# What the Molybdopterin Synthase Sulfur Carrier Subunit Asks of a Nanobody

The target is the molybdopterin synthase sulfur carrier subunit from Rhodococcus, and the binder is a nanobody. Residues are numbered sequentially along each chain shown.

Target: MVEVRYFAGAKDASGCASETFELPEGSDLTALRAAVLDRHGTALEDVLRVSAFLVGDALTRDLSTTVGDRVDVLPPFAGG

Starting nanobody: EVQLVESGGGLVQAGGSLRLSCVASGIDISYYWMAWYRQPPGNERDWVATILDEDELYADSVKGRFTVSRDNAKNTLYLQMNSLEPEDTATYYCWDLDNDIWGQGTLVTVSS

Here is the predicted structure of the unmutated complex.
């Protein structure tokens, strides 16, 4: 189980502050992004494309990063 | 030109407190995820905290002891460090996620 927390514009686009996904052990952010888009449709596509991710204690944009128990989605601030 | 300048580091005994500052120029930090990282001697840089607007995120190892904040009028990012432990010894850097800009770092040494 992977807890995904949404911040800033990602919270608005997803309609929730957090949710969980069931992913195979050893999955990366590419797999997580696909699962998020499968559940929410294209509403999050643009947000996820420009977001950084906090995977445990690693802040990254590298989608090959293996996910752990928690991922935070950090889009840039769009509203000025 | 975007520049970030850290200050406030020093020698402190375990259990003590320090406040670090990061003064920015060339950007308005209120619009970006700003972060603190630290690099312990002989190790890689580790994420410490990040802030945008009212959202503050902390590494588990510092949660409850460190507070990130900012003063938009001074364009300055802060890290308040309390209950310091020897494991907190590191060079602390501020980082602008969007521009991939780092400061020069400020050294914090926590003695037992």
């Amino acid at each position: 189980m992977v807890e995904v927390r949404y911040f800033a514009g990602a919270k608005d686009a997803s309609g929730c502050a957090s949710e969980t996904f069931e992913l195979p052990e050893g999955s990366d952010l590419t797999a997580l992004r696909a699962a998020v888009l499968d559940r929410h449709g294209t509403a999050l596509e643009d947000v996820l494309r420009v977001s950084a991710f906090l995977v445990g204690d690693a802040l990254t944009r590298d989608l090959s990063t293996t996910v752990g128990d928690r991922v935070d989605v950090l889009p840039p601030f769009a509203g000025g | 030109e975007v520049q970030l300048v850290e200050s406030g580091g020093g020698l402190v005994q375990a259990g003590g407190s320090l406040r670090l500052s990061c003064v920015a120029s060339g950007i308005d930090i209120s619009y970006y995820w700003m972060a603190w990282y630290r690099q312990p001697p002989g190790n890689e840089r580790d994420w410490v905290a990040t802030i945008l607007d009212e959202d503050e995120l902390y590494a588990d190892s510092v949660k409850g002891r460190f507070t990130v904040s900012r003063d938009n009028a001074k364009n300055t990012l802060y890290l308040q460090m309390n209950s310091l432990e020897p494991e907190d010894t590191a060079t602390y850097y501020c980082w602008d996620l969007d521009n991939d800009i780092w400061g020069q770092g400020t050294l914090v040494t926590v003695s037992s």

Every structure and binding outcome here is a computational prediction; no experimental measurements were used.

## CDR2 and CDR3 against the hydrophobic strands

The first mutant carries L57F. In the starting design, the binder's L57 sits in CDR2 and touches F7, L54 and L74, three hydrophobic residues on the target's strands. The mutation swaps a branched aliphatic side chain for a larger, flat aromatic one.

How does L57F change binding to the target?

Prediction: It erodes binding. The starting design remains the best so far. The model doesn't settle on a reliable placement for F57, so there are no new contacts to explain the loss. Phenylalanine is still hydrophobic, so lost greasiness is an unlikely cause.

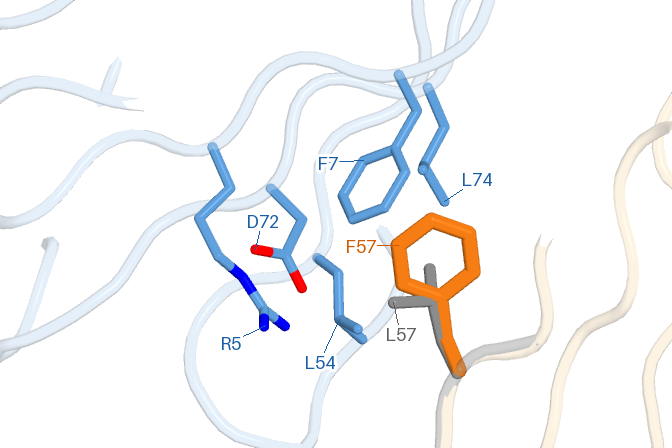
L57F beside target residues F7, L54 and L74, with the old side chain in gray, the new one in orange and the target in blue. The close-ups each come from a single predicted structure, whose polar contacts are dashed; some don't hold up in repeat predictions, and the text doesn't count them.

The next mutant combines D55Y + L97W. D55, in CDR2, rests against the target's F7. L97, in CDR3, touches A52 and L59, and its backbone hydrogen-bonds to R61.

Does D55Y + L97W favour or disfavour binding?

Prediction: It disfavours binding, so neither mutation is kept. Neither new side chain has a trustworthy modelled position. Tryptophan is much bulkier than leucine and may not fit where L97 sat, but the two changes came together and the loss can't be assigned to either.

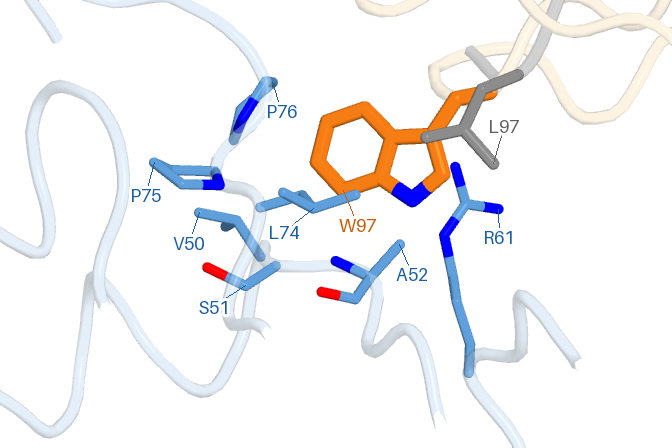
L97W, from the D55Y + L97W mutant, near target residues A52, R61 and P76.

Position 97 changes again in Y31F + L97H, still on the starting design. Y31, in CDR1, lies against the target's F77, while L97 has the contacts just described.

What is the expected outcome of Y31F + L97H relative to the best design so far?

Prediction: Likely impaired, and by a large margin. The starting design stays in front. Again, no dependable contacts emerge for the new residues. Histidine is more polar than leucine, which may suit the neighbourhood of A52 and L59 poorly, though this mutant alone can't separate H97 from F31.

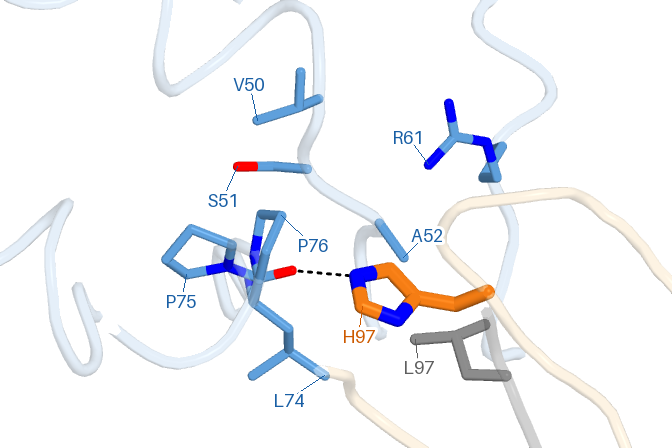
L97H, from the Y31F + L97H mutant, near target residues A52, R61 and P76.

## The acidic tip of CDR3

D98E + N99G moves one step along CDR3. D98 forms a salt bridge with the target's R61, and N99 has no lasting contact. The first mutation lengthens an acidic side chain by one carbon; the second removes a side chain altogether.

Is the D98E + N99G mutant predicted to be an improvement on the best design so far?

Prediction: No, roughly equal, so the starting design is kept. E98 now rests on P76 instead of pairing with R61, G99 touches nothing lasting, and Y31 loses its contact with F77. These changes seem to cost little overall.

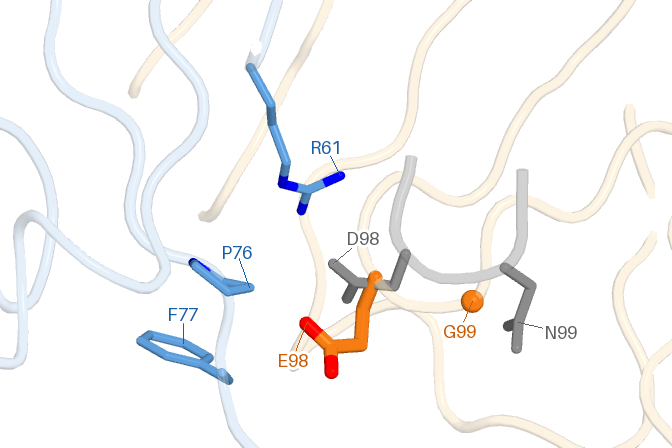
D98E + N99G near target residues R61, P76 and F77.

D98E can also be made by itself, leaving N99 in place. The starting point is the same: D98 paired with R61.

If we make D98E, do we lose affinity?

Prediction: No, affinity is kept, and the starting design still stands. E98 again trades the R61 salt bridge for contact with P76. The inference is that this salt bridge, although it pairs opposite charges, isn't something the predicted binding depends on.

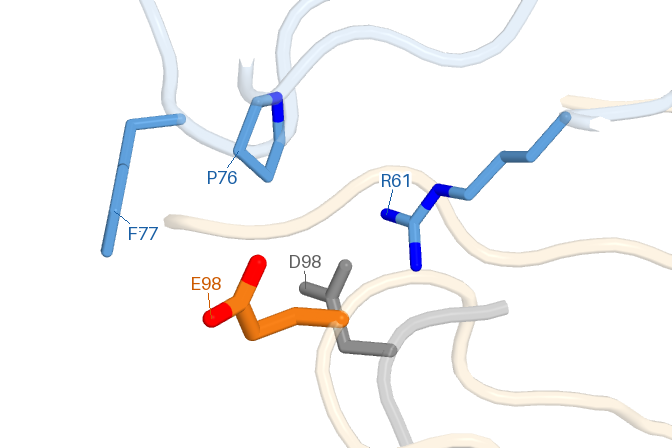
D98E near target residues R61, P76 and F77.

## CDR1 position 33 and its neighbours

W33L replaces a large aromatic residue in CDR1 with a smaller aliphatic one. W33 touches F7 and L74, and its side chain hydrogen-bonds to the backbone of P75.

How does W33L change binding to the target?

Prediction: It boosts binding, and W33L is carried forward. L33 touches L74 and P76 and gains a backbone-to-backbone hydrogen bond with P76. Nearby, Y31 gives up F77 for a backbone hydrogen bond with A78, Y37 hydrogen-bonds to the backbone of L59, and L52 reaches A8. A smaller side chain may let the binder settle closer to this loop.

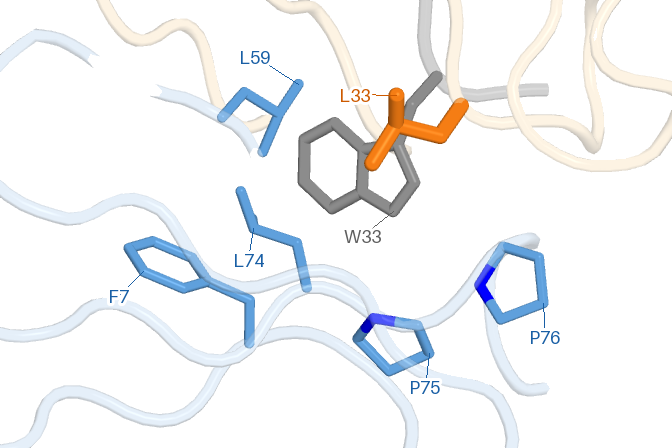
W33L near target residues F7, L74, P75 and P76.

On this new best, D98E returns with a different partner: D98E + N99H. D98 now leans on P76 rather than pairing with R61, and N99 still has no lasting contact.

Does D98E + N99H favour or disfavour binding?

Prediction: It favours binding, and both mutations are carried forward. The contacts don't explain why: E98 only grazes P76 and F77, and H99 has no lasting contact. D98E was neutral on the starting design, but it hasn't been tested alone on this one, so the gain belongs to the pair.

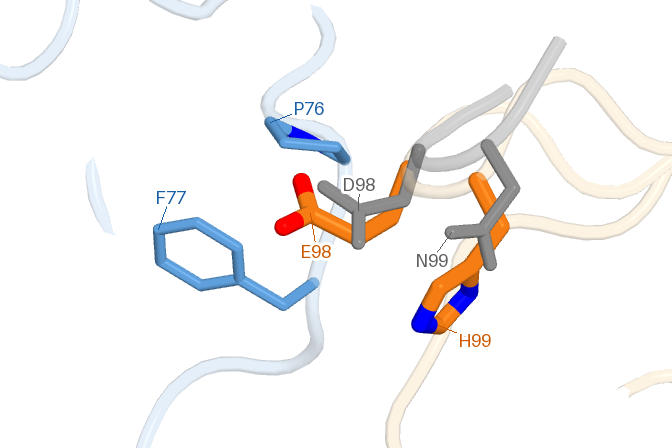
D98E + N99H near target residues P76 and F77.

L33W + L57K restores the original tryptophan at 33 and puts a positive charge at 57. L33 touches L74 and P76 and shares a backbone hydrogen bond with P76; L57 covers F7, L54 and L74.

What is the expected outcome of L33W + L57K relative to the best design so far?

Prediction: Likely impaired, by a large margin, so L33 and L57 stay. Neither replacement has a reliable modelled pose. Placing a charged lysine among F7, L54 and L74 is plausibly costly, and W33 was already the weaker choice in the earlier swap, but the pair doesn't divide the blame.

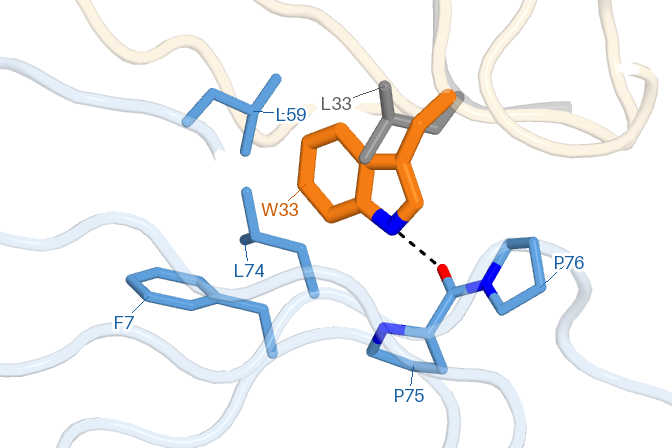
L33W, from the L33W + L57K mutant, near target residues F7, L74 and P76.

L33Y tests position 33 alone, replacing leucine's contacts with L74 and P76 by a larger aromatic ring that carries a hydroxyl.

Is the L33Y mutant predicted to be an improvement on the best design so far?

Prediction: No, a large step backward, and L33 is retained. Y33 doesn't find a dependable position. Its extra bulk is a reasonable suspect, since tryptophan also looked weaker than leucine here.

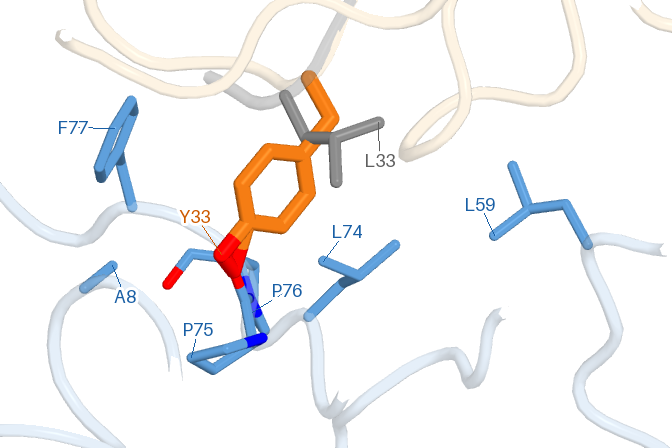
L33Y near target residues L59, L74 and P76.

## The hydrophobic centre: positions 97 and 57

L97V is a small cut: valine is hydrophobic like leucine, but shorter. In the current best, L97 touches A52, R61 and P76.

If we make L97V, do we lose affinity?

Prediction: Yes, affinity falls sharply, so L97 stays. V97 keeps only a backbone hydrogen bond to R61, while E98 gains contact with P76. The shorter side chain probably gives up contact that the neighbouring glutamate can't replace.

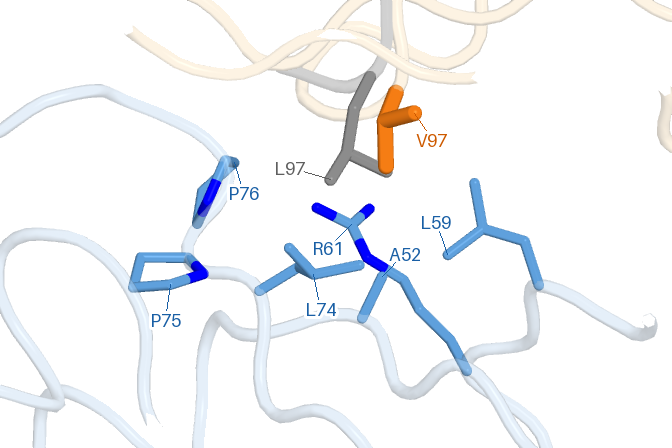
L97V near target residues A52, R61 and P76.

L57D + Y58V puts a negative charge at the CDR2 position facing F7, L54 and L74. Next to it, Y58 makes only slight contact with the target's D57.

How does L57D + Y58V change binding to the target?

Prediction: It erodes binding badly, and neither mutation is kept. The binder's new D57 forms a salt bridge with the target's R5 but also sits near the like-charged D72. V58 has no lasting contact, while W95 gains L59. One salt bridge probably doesn't repay the lost hydrophobic contact, though Y58V may contribute.

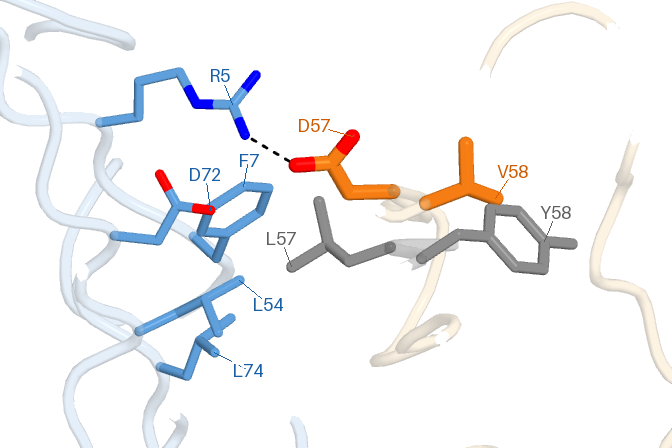
L57D + Y58V near target residues R5, F7, L54, D72 and L74.

## CDR1 and CDR2 around the target's end loop

Y31F + D53Y changes two residues facing the target's A78. Y31 holds it through a backbone-to-backbone hydrogen bond. D53 touches it too, and its side chain hydrogen-bonds to the backbone of G79.

Does Y31F + D53Y favour or disfavour binding?

Prediction: It disfavours binding, so the previous best remains. F31 keeps the backbone bond and adds contact with F77. Y53 still touches A78 but loses the hydrogen bond to G79, which may account for some of the loss.

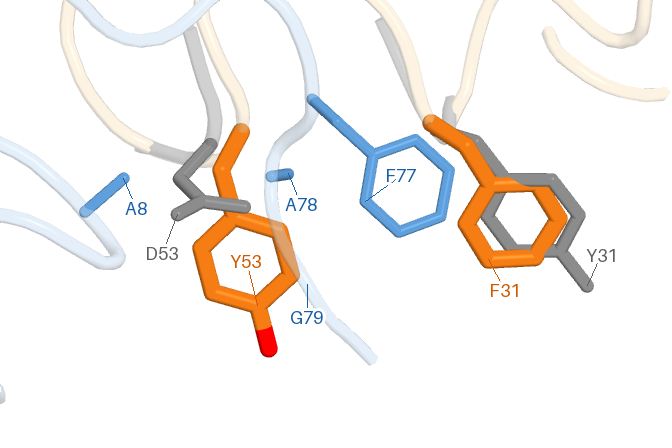
Y31F + D53Y near target residues F77, A78 and G79.

E56I + L57F brings back phenylalanine at 57, now with a hydrophobic neighbour. E56 has no lasting contact; L57 still covers F7, L54 and L74.

What is the expected outcome of E56I + L57F relative to the best design so far?

Prediction: Likely improved, and both mutations are carried forward. F57 holds the same three target residues as L57 did, L52 gains L74, and I56 touches nothing lasting. L57F looked unfavourable on the starting design, so its value may depend on I56 or on the earlier changes; the contacts don't say which.

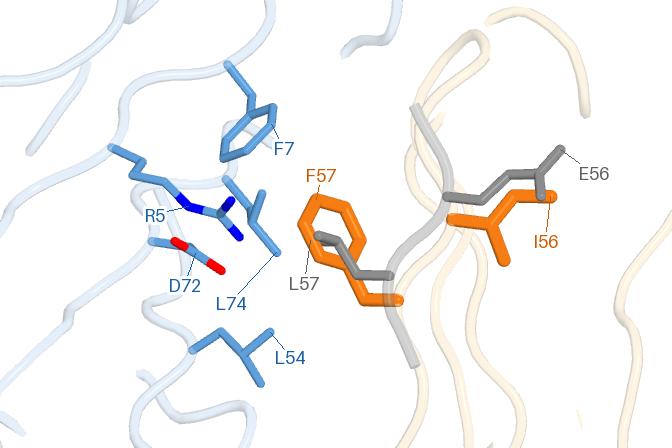
E56I + L57F near target residues F7, L54 and L74.

T50W + D100E adds a large ring in CDR2 and lengthens an acid in CDR3. T50 only brushes L59 and L74, and D100 has no lasting contact.

Is the T50W + D100E mutant predicted to be an improvement on the best design so far?

Prediction: No, a large step backward, so T50 and D100 stay. W50 gains F7 and L74, and E100 forms a salt bridge with R61. Yet F57 loses L54 and L74, picking up R5 instead. The bulky tryptophan may be crowding F57 out.

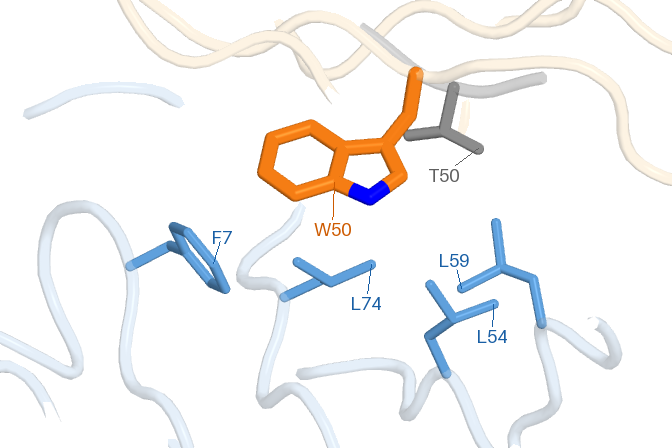
T50W, from the T50W + D100E mutant, near target residues F7, L54, L59 and L74.

## CDR1 and CDR3 side by side

S30F + L33F places two aromatic rings in CDR1. S30 makes slight contact with A78, and L33 has its usual hold on L74 and P76.

If we make S30F + L33F, do we lose affinity?

Prediction: Yes, affinity falls, and the best design is unchanged. F33 touches more of the target, adding A52 and L59, but L97 loses A52. F30 does no more than S30 did. The larger ring at 33 may displace L97, so the added contacts needn't be a net gain.

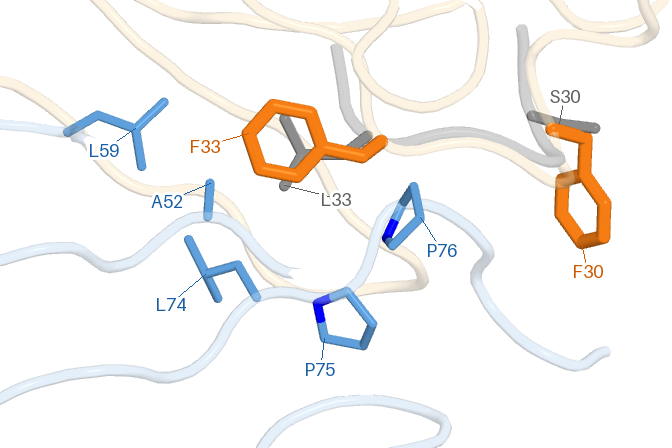
S30F + L33F near target residues A52, L59, L74 and P76.

Y31F on its own removes one hydroxyl. Y31's recorded hold on the target is its backbone hydrogen bond with A78.

How does Y31F change binding to the target?

Prediction: It leaves binding as is, so Y31 stays. F31 makes the same backbone bond, which doesn't involve the side chain, so the hydroxyl appears to matter little.

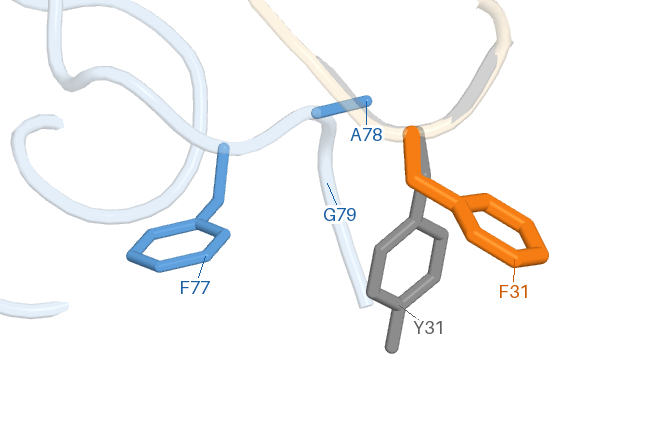
Y31F near target residues F77, A78 and G79.

L97V + D100Y shortens the leucine that touches A52, R61 and P76, and turns the non-contacting D100 into a large aromatic.

Does L97V + D100Y favour or disfavour binding?

Prediction: It strongly disfavours binding, and neither mutation is kept. No reliable contacts appear for either residue. L97V alone was already very costly, so Y100 evidently doesn't rescue it.

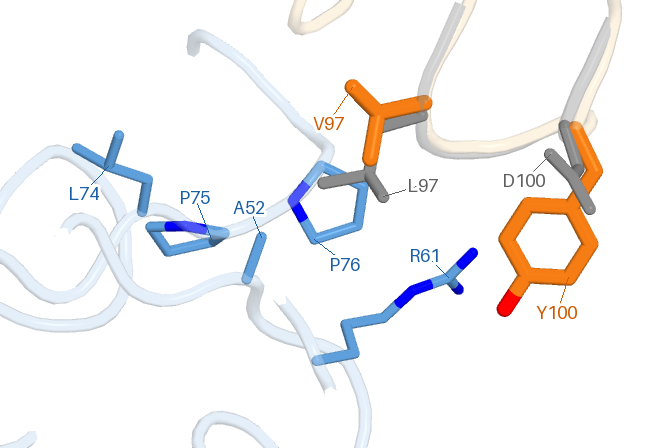
L97V + D100Y, laid onto the earlier design's pose, near target residues A52, R61 and P76.

The overall best design carries W33L, E56I, L57F, D98E and N99H, and is predicted to bind far better than the starting nanobody.

Final nanobody: EVQLVESGGGLVQAGGSLRLSCVASGIDISYYLMAWYRQPPGNERDWVATILDEDIFYADSVKGRFTVSRDNAKNTLYLQMNSLEPEDTATYYCWDLEHDIWGQGTLVTVSS

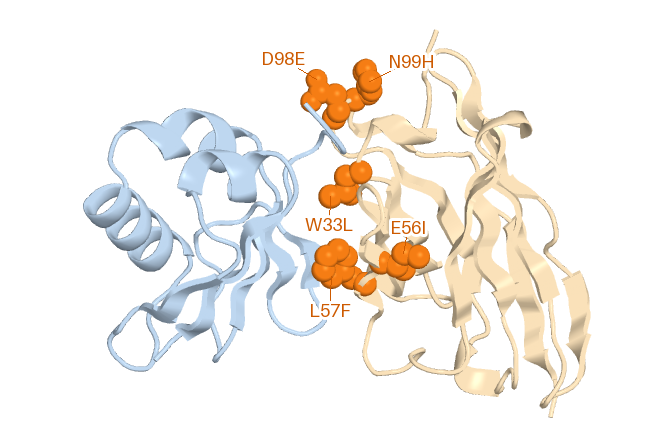
The whole final complex, with the target in pale blue, the nanobody in pale orange and the changed side chains as orange spheres.

## What this target wants from a binder

The predictions favor a hydrophobic core built from positions 33, 57 and 97, facing F7, A52, L54, L74 and P76. Position 33 wants leucine: tryptophan, tyrosine and phenylalanine all do worse, although phenylalanine was tried only alongside S30F. Position 97 also wants leucine. Valine alone is very costly, and tryptophan and histidine appear only in losing pairs.

Position 57 needs a large hydrophobic side chain. Leucine works, and phenylalanine works alongside I56 in the later design. Lysine and aspartate both come with large predicted losses, each with a second mutation, so charge there is best avoided.

Around this core, position 98 accepts either acid, and its salt bridge with R61 looks dispensable. Position 31 tolerates tyrosine or phenylalanine while its backbone holds A78. Keeping D53 and a small residue at 50 is the cautious choice, since their replacements were tested only in pairs. The broader lesson is that a new contact or salt bridge is a poor trade, in these predictions, if it disturbs the hydrophobic core.